# Binder design notes: DUF7271 domain-containing protein from Glycine soja

The site on this target poses a mixed chemical problem. Greasy and aromatic side chains sit on and around a helix, and several arginines stand among them. A binder has to bury the first group without leaving the positive charges of the second unanswered. The binder here is a 65-residue minibinder built from three helices. Each round applies one or more replacements to the current lead, meaning the best design so far.

The structures, and every gain, loss or tie reported below, are computed estimates; nothing here has been measured.

Target sequence: MSTQSSFFSNAGPSNMMARTRFTVAFRVQKNIIEVLLTYHRQWRPYYPTYVLFDYNGTKHFVRVCKYGTRCFFADGLKEFRRTHDINDSVIIQFFAASKDTSLEVGIMGPILRQTCRRFFQQQL

Starting binder sequence: MKGYSKEQKFMVLQFLLQIMAEDKKEALELYEMFKKTGMSVDEFVKNMEKLSGLDFSEFIEQYLN

This is the structural model for those sequences.
């Protein structure tokens, strides 16, 4: 349950945010996931070195790499794929309690590439 | 719809096309196709939810906030 109002952060201490989610593509040809800015900015100014992916009761250490204003999950993703037989590109959702470094992970499904293309072709 | 600005809707469109595409080149191709259809982002989102069976509203909100 979340319902804390946060409007603008140019004043004193900001209101706490409720648990957040974010969704990204985890592509089969990439061993890296860019973390959504609106999610990782809540770690500022101190970013964790590692997070835990909590998937199906199994925890995986995944390294956090920051390059300028961009933030990535990197080392550990290959092991995560191998352990769970994730051989395709998938839509993946992360759940975290406020500023938590233990992320609940959900695999929402395969990327729906052909559905979108076919739809546009039918409209043209 | 939803009270999102034109810029926020554009960001949602880019996000969804990148999710649907295999790579950035394909995402750009899909964007060109989208523009040719003349549909709004609102229409696109509704149609993709219908065709995929997925609920995009929750993660769109989280993506933008």

In the starting model, binder helices 2 and 3 cover the greasy patch: Leu30, Met33, Phe34 and Phe44 all pack on target Phe120, while Met48 and Leu51 reach target Phe119. Binder Glu22, Glu26 and Glu29 pair with target Arg113 and Arg117. Near the binder's C-terminus, Glu58 forms a salt bridge with target Arg21.

## Round 1: Gln62Glu

Gln62Glu probably improves binding, and the predicted gain is large, so it becomes the current lead. Gln62 lies in the C-terminal loop, where its side chain hydrogen-bonds to the backbone of target Arg21. Glu62 instead packs against the Arg21 side chain and forms a salt bridge with it. A likely reason is charge: an acid answers an arginine better than a neutral amide does.

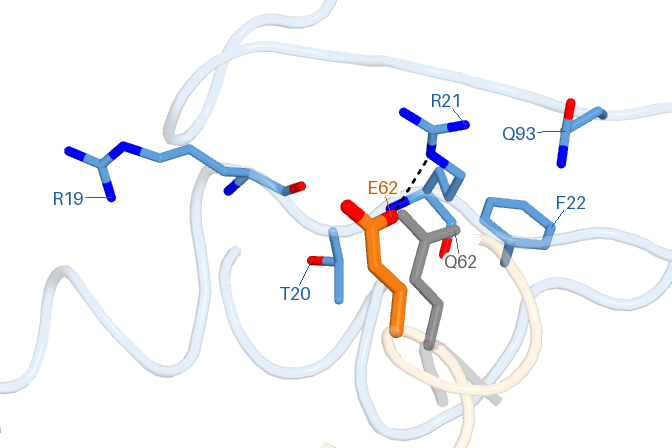
Gln62Glu in close-up, with the old side chain gray, the new one orange, and target Arg19, Thr20, Arg21, Phe22 and Gln93 blue. Throughout, dashed lines are the polar contacts of just the one model drawn; the discussion ignores those that don't recur across predictions.

## Round 2: Thr37Trp

For this binder, Thr37Trp is predicted to hinder binding severely, and the lead stays unchanged. Thr37, on helix 2, is a small residue packed against target Phe120, Gln123 and Leu124. With tryptophan there, the model no longer settles on a reliable placement. The indole is probably too bulky for a spot that threonine already fills.

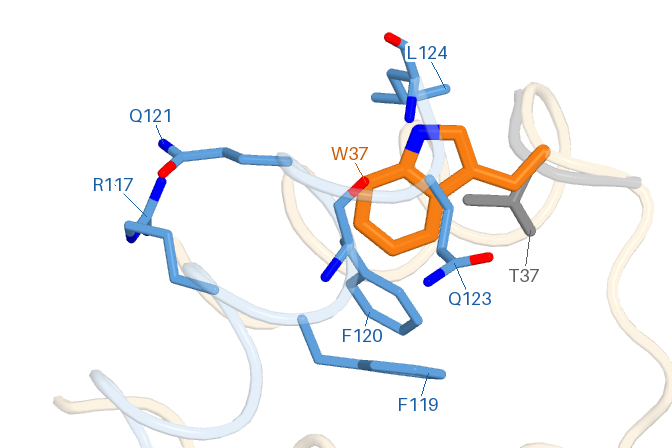
Thr37Trp, with the variant laid onto the earlier design's pose and target Arg117, Phe119, Phe120, Gln121, Gln123 and Leu124 drawn.

## Round 3: Ser52Phe

For the binder in complex with the target, the Ser52Phe variant is predicted to be a strongly affinity-reducing change, and it is dropped. Ser52 sits on helix 3 against target Leu112, and Phe52 touches the same leucine. The differences lie elsewhere: Met20 loses its backbone pairing with target Arg113, and Glu22 loses a hydrogen bond to target Ser89. Phenylalanine's extra size may disturb the fit, though the local contact alone does not show it.

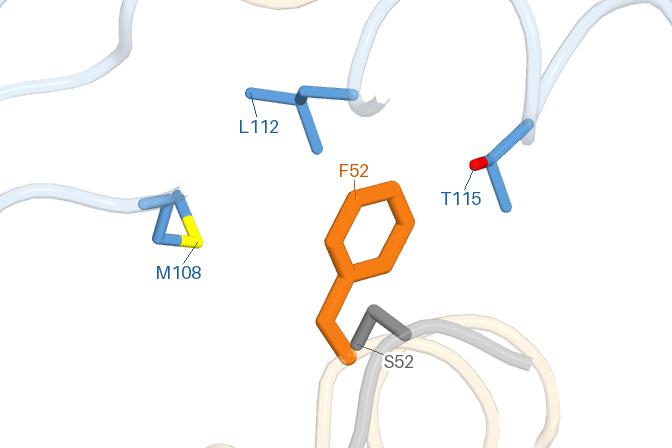
Ser52Phe in close-up, with target Met108, Leu112 and Thr115 drawn.

## Round 4: Glu58Asp

What the Glu58Asp variant does to predicted binding, relative to the current lead, is reduce it greatly, so Glu58 stays. In the lead, Glu58 packs on target Arg21 and forms a salt bridge with it. Asp58 keeps the negative charge but holds no steady contact with the target. Its side chain is one carbon shorter, which may leave it out of reach in this pose.

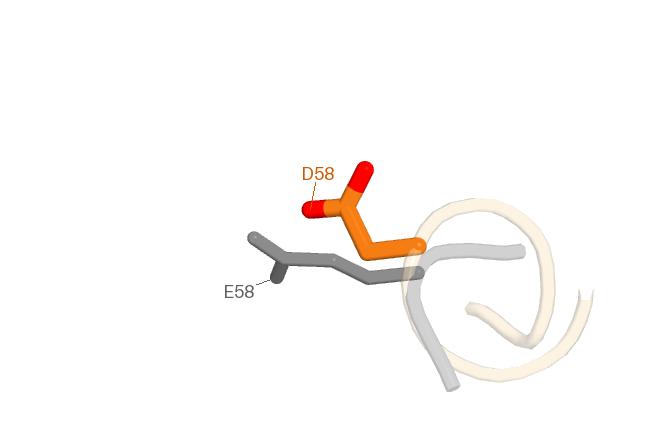
Glu58Asp in close-up, with the old binder laid onto the new pose and no target residue near enough to be drawn.

## Round 5: Leu17Asn/Leu30Phe/Glu58Asp

Predicted binding of the target by this binder after Leu17Asn/Leu30Phe/Glu58Asp remains comparable, and the lead is kept. The binder shifts in its pose. Leu17, on helix 1, makes only marginal contact with target Cys116 and Phe120; Asn17 hydrogen-bonds through its backbone to target Arg27. Phe30, on helix 2, keeps leucine's contacts with Cys116, Arg117 and Phe120 and adds Arg113. Asp58 now reaches Arg19 and Thr23 of the target. Since Asp58 alone is predicted to be costly, something in the combination seems to compensate, but this round cannot say what.

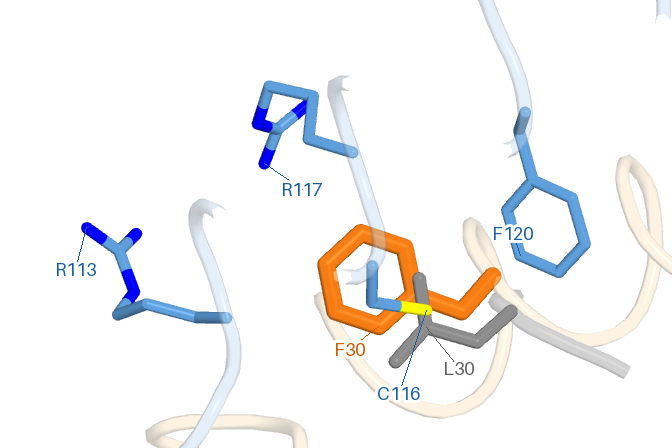
The Leu30Phe part of the triple replacement, with target Arg113, Cys116, Arg117 and Phe120 drawn.

## Round 6: Leu16Glu

Following Leu16Glu, the target is predicted to be bound much worse than by the current lead, which stands. Leu16, on helix 1, has no steady contact with the target, and the glutamate variant has no dependable modelled placement. The contacts therefore give no direct explanation for the loss.

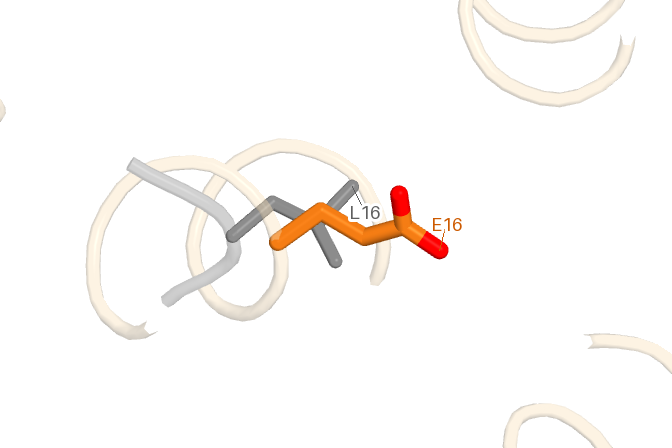
Leu16Glu in close-up, with no target residue near enough to be drawn.

## Round 7: Glu29Ala

Glu29Ala probably impairs binding, by a large predicted margin, and is not carried forward. Glu29, on helix 2, forms a salt bridge with target Arg117. Ala29 only grazes that arginine, and Met20 and Glu22 also lose contacts nearby. The missing negative charge is the likeliest reason.

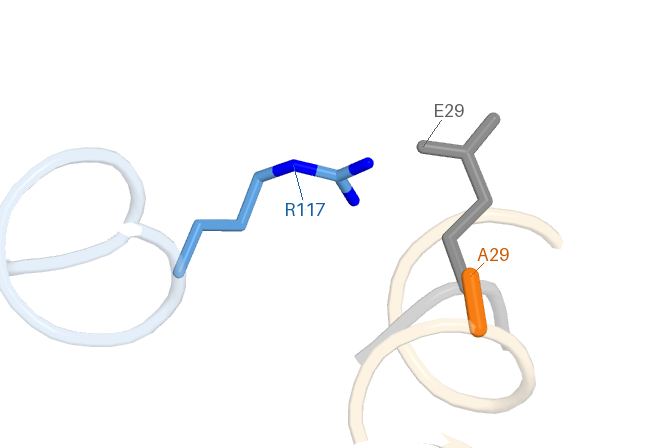
Glu29Ala in close-up, with target Arg117 drawn.

## Round 8: Phe56His

For this binder, Phe56His is predicted to hinder binding strongly, and Phe56 is retained. In the lead, Phe56 lies in the loop after helix 3 and makes only light contact with target Leu112. The histidine version gives no trustworthy pose. Histidine is more polar, which may suit a greasy neighbor less well, but so slight a contact hardly accounts for so large a loss.

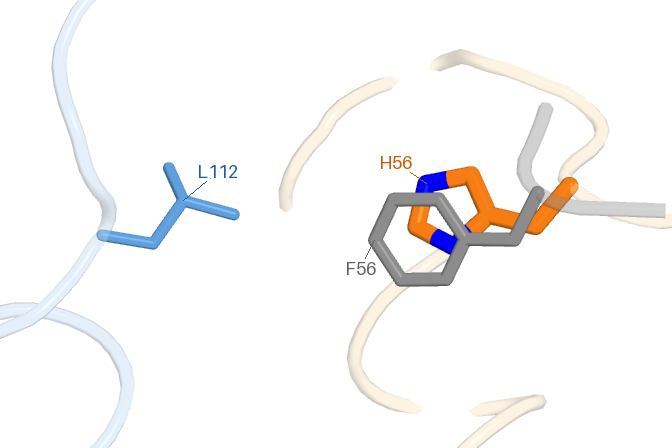
Phe56His, with the variant laid onto the earlier design's pose and target Leu112 drawn.

## Round 9: Glu29Met

For the binder in complex with the target, the Glu29Met variant is predicted to be a strongly affinity-reducing change, and the lead remains. Here the salt bridge to target Arg117 gives way to a model without a clear pose. Methionine is far larger than alanine but equally uncharged, so both results at this position fit a need for the acid.

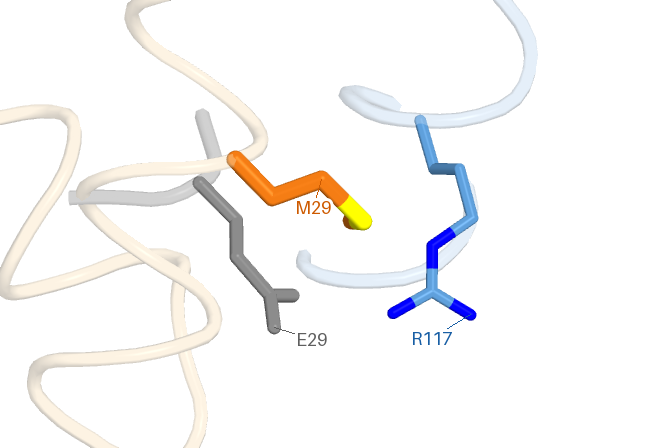
Glu29Met in close-up, with target Arg117 drawn.

## Round 10: Leu16Glu/Leu17Asn/Glu58Asp

What the Leu16Glu/Leu17Asn/Glu58Asp variant does to predicted binding, relative to the current lead, is reduce it sharply, and none of the three is kept. No replaced residue has a reliable placement, so new contacts cannot be read. Leu16Glu and Glu58Asp are each predicted to be harmful alone, which agrees with this result, but the share due to each remains unknown.

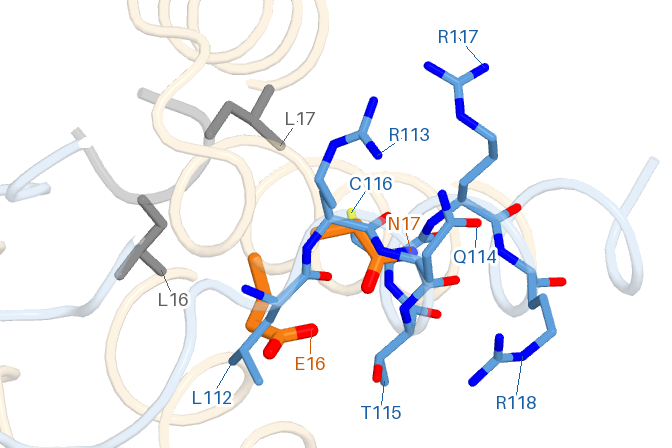
Leu16Glu and Leu17Asn, with the variant laid onto the earlier design's pose and target Leu112, Arg113, Gln114, Thr115, Cys116, Arg117 and Arg118 drawn.

## Round 11: Glu62Val

Predicted binding of the target by this binder after Glu62Val deteriorates plainly, and Glu62 stays. The glutamate packs on target Arg21 and pairs with its charge; Val62 has no steady contact with the target. Valine is shorter and uncharged, so it probably cannot replace that interaction.

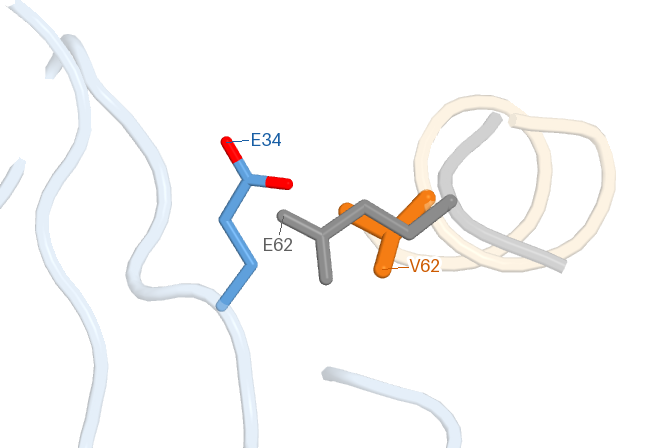
Glu62Val, with the old binder laid onto the new pose and target Glu34 drawn.

## Round 12: Lys24Glu

Following Lys24Glu, the target is predicted to be bound far worse than by the current lead, which is unchanged. Lys24, on helix 2, has no steady contact with the target, and the variant has no confident placement. The replacement reverses a charge, but the contacts do not reveal why that should matter here.

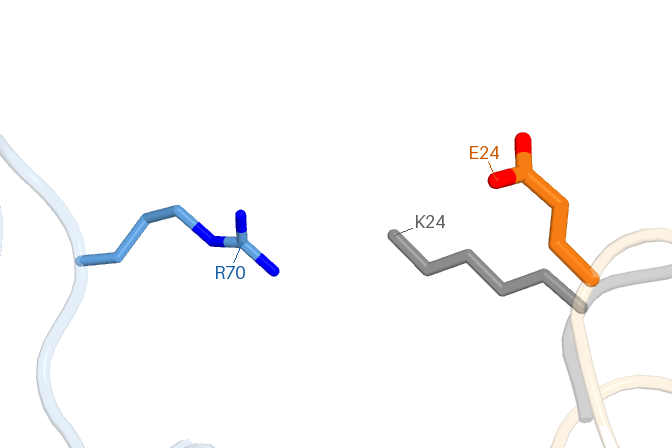
Lys24Glu, with the variant laid onto the earlier design's pose and target Arg70 drawn.

## Round 13: Leu16Glu/Met20Gly/Glu58Asp

Leu16Glu/Met20Gly/Glu58Asp probably improves binding, by a large predicted margin, and all three replacements enter the current lead. The pose shifts. Glu16 now forms a salt bridge with target Arg27, and Asp58 forms one with target Arg19 while touching Leu36 and Thr38. Met20, in the loop after helix 1, had packed on target Leu112 and Cys116; Gly20 makes only faint contacts. Binder Phe15 gains packing on Cys116 and Phe120. The new charge pairs are a plausible reason, but the gain belongs to the combination, since Met20Gly is never tested alone.

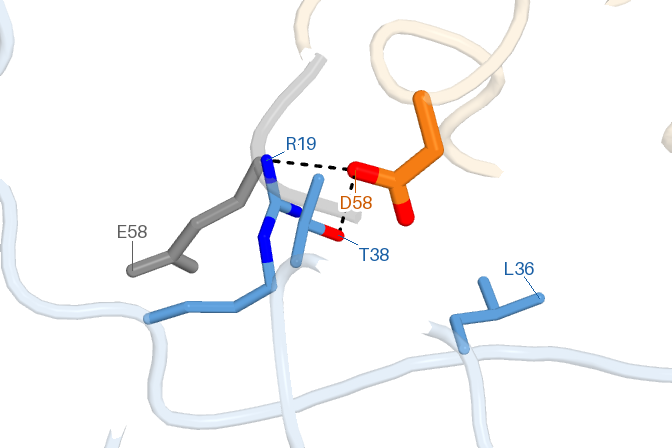
The Glu58Asp part of the triple replacement, with the old binder laid onto the new pose and target Arg19, Leu36 and Thr38 drawn.

## Round 14: Glu22Ser

For this binder, Glu22Ser is predicted to be roughly binding-neutral, and the lead keeps Glu22. The glutamate, in the loop before helix 2, packs on target Arg113 and forms a salt bridge with it; Ser22 barely meets Arg27 and Arg113. Glu26 can also pair with Arg113, which may explain why losing this acid costs little.

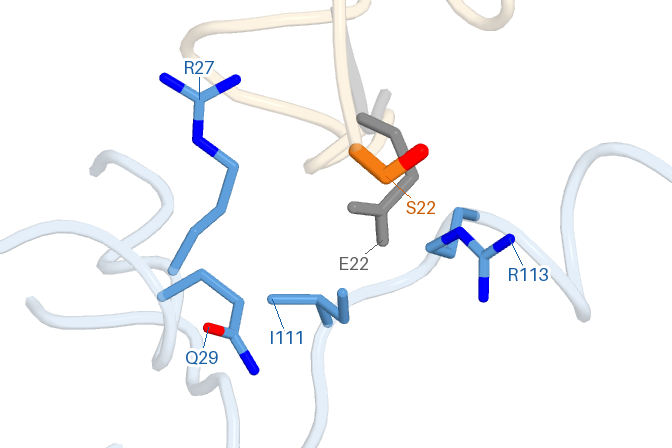
Glu22Ser in close-up, with target Arg27, Gln29, Ile111 and Arg113 drawn.

## Round 15: Leu17Asn

For the binder in complex with the target, the Leu17Asn variant is predicted to be an affinity-enhancing change, a plain gain, and it joins the current lead. Leu17 packs on target Glu34 and Leu36. Asn17 keeps the backbone pairing with target Ala25, gives up Leu36 and gains a hydrogen bond to Glu34. A polar side chain probably suits that charged neighbor better than leucine does.

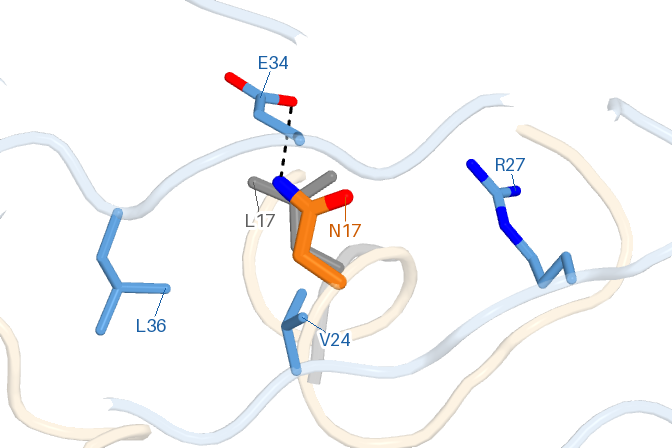
Leu17Asn in close-up, with target Val24, Arg27, Glu34 and Leu36 drawn.

## Round 16: Asp58Glu

What the Asp58Glu variant does to predicted binding, relative to the current lead, is essentially nothing, so Asp58 stays. Both acids form a salt bridge with target Arg19. Asp58 also contacts Phe22, Leu36 and the backbone of Thr23, whereas Glu58 favors Leu36, Leu37 and Thr38. The shared charge pair may be why the two are predicted to be so close.

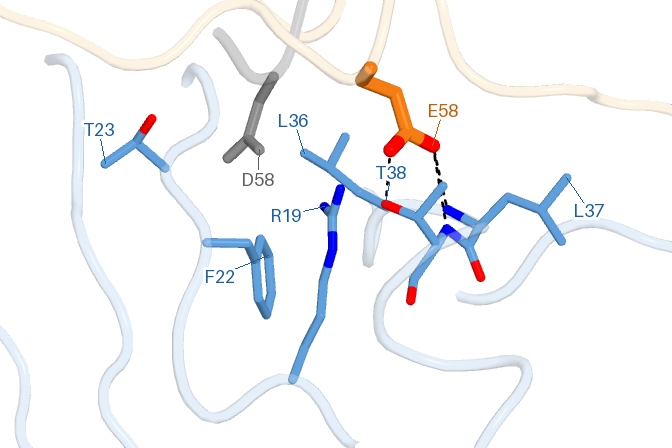
Asp58Glu in close-up, with target Arg19, Phe22, Thr23, Leu36, Leu37 and Thr38 drawn.

## The best design

The overall best is the lead from Round 15, carrying Leu16Glu/Leu17Asn/Met20Gly/Glu58Asp/Gln62Glu. It is predicted to bind far better than the starting design.

Final binder sequence: MKGYSKEQKFMVLQFENQIGAEDKKEALELYEMFKKTGMSVDEFVKNMEKLSGLDFSDFIEEYLN

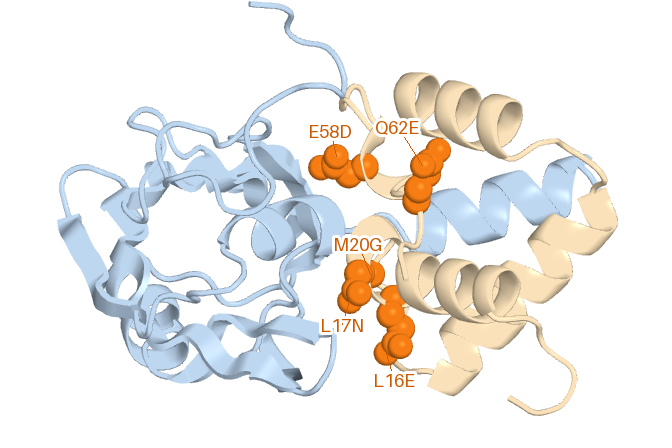
The whole final complex, with the target pale blue, the binder pale orange, and side chains that differ from the start shown as orange spheres.

## What this target wants from a binder

The predictions favor acids facing the target's arginines. Glu29 opposite Arg117 has the clearest support, since both uncharged replacements are predicted to be very costly. Glu16 and Asp58 pair with Arg27 and Arg19 in the final model, but both are predicted to hurt when introduced singly into the earlier pose; their value appears tied to the shifted one. Once there, aspartate and glutamate serve about equally at position 58. Glu22 looks more dispensable. Glu62 is favored over glutamine and valine in the earlier pose, although its contact with Arg21 is absent from the final interface.

Where the target itself offers an acid, at Glu34, a polar side chain such as Asn17 is favored over leucine.

The greasy patch around Leu112, Cys116, Phe119 and Phe120 is covered by Phe15, Leu30, Met33, Phe34, Phe44, Met48 and Leu51. Most of these are never varied, so their importance is inferred from contacts. Phenylalanine at position 30 appears only within a combination and remains unresolved.

The predictions advise against large aromatics at the tight positions 37 and 52, against histidine at 56, and against glutamate at 24, even though the contacts do not fully explain the last two. They also suggest judging a replacement together with the pose it sits in, because the same residue can fare differently once the binder shifts.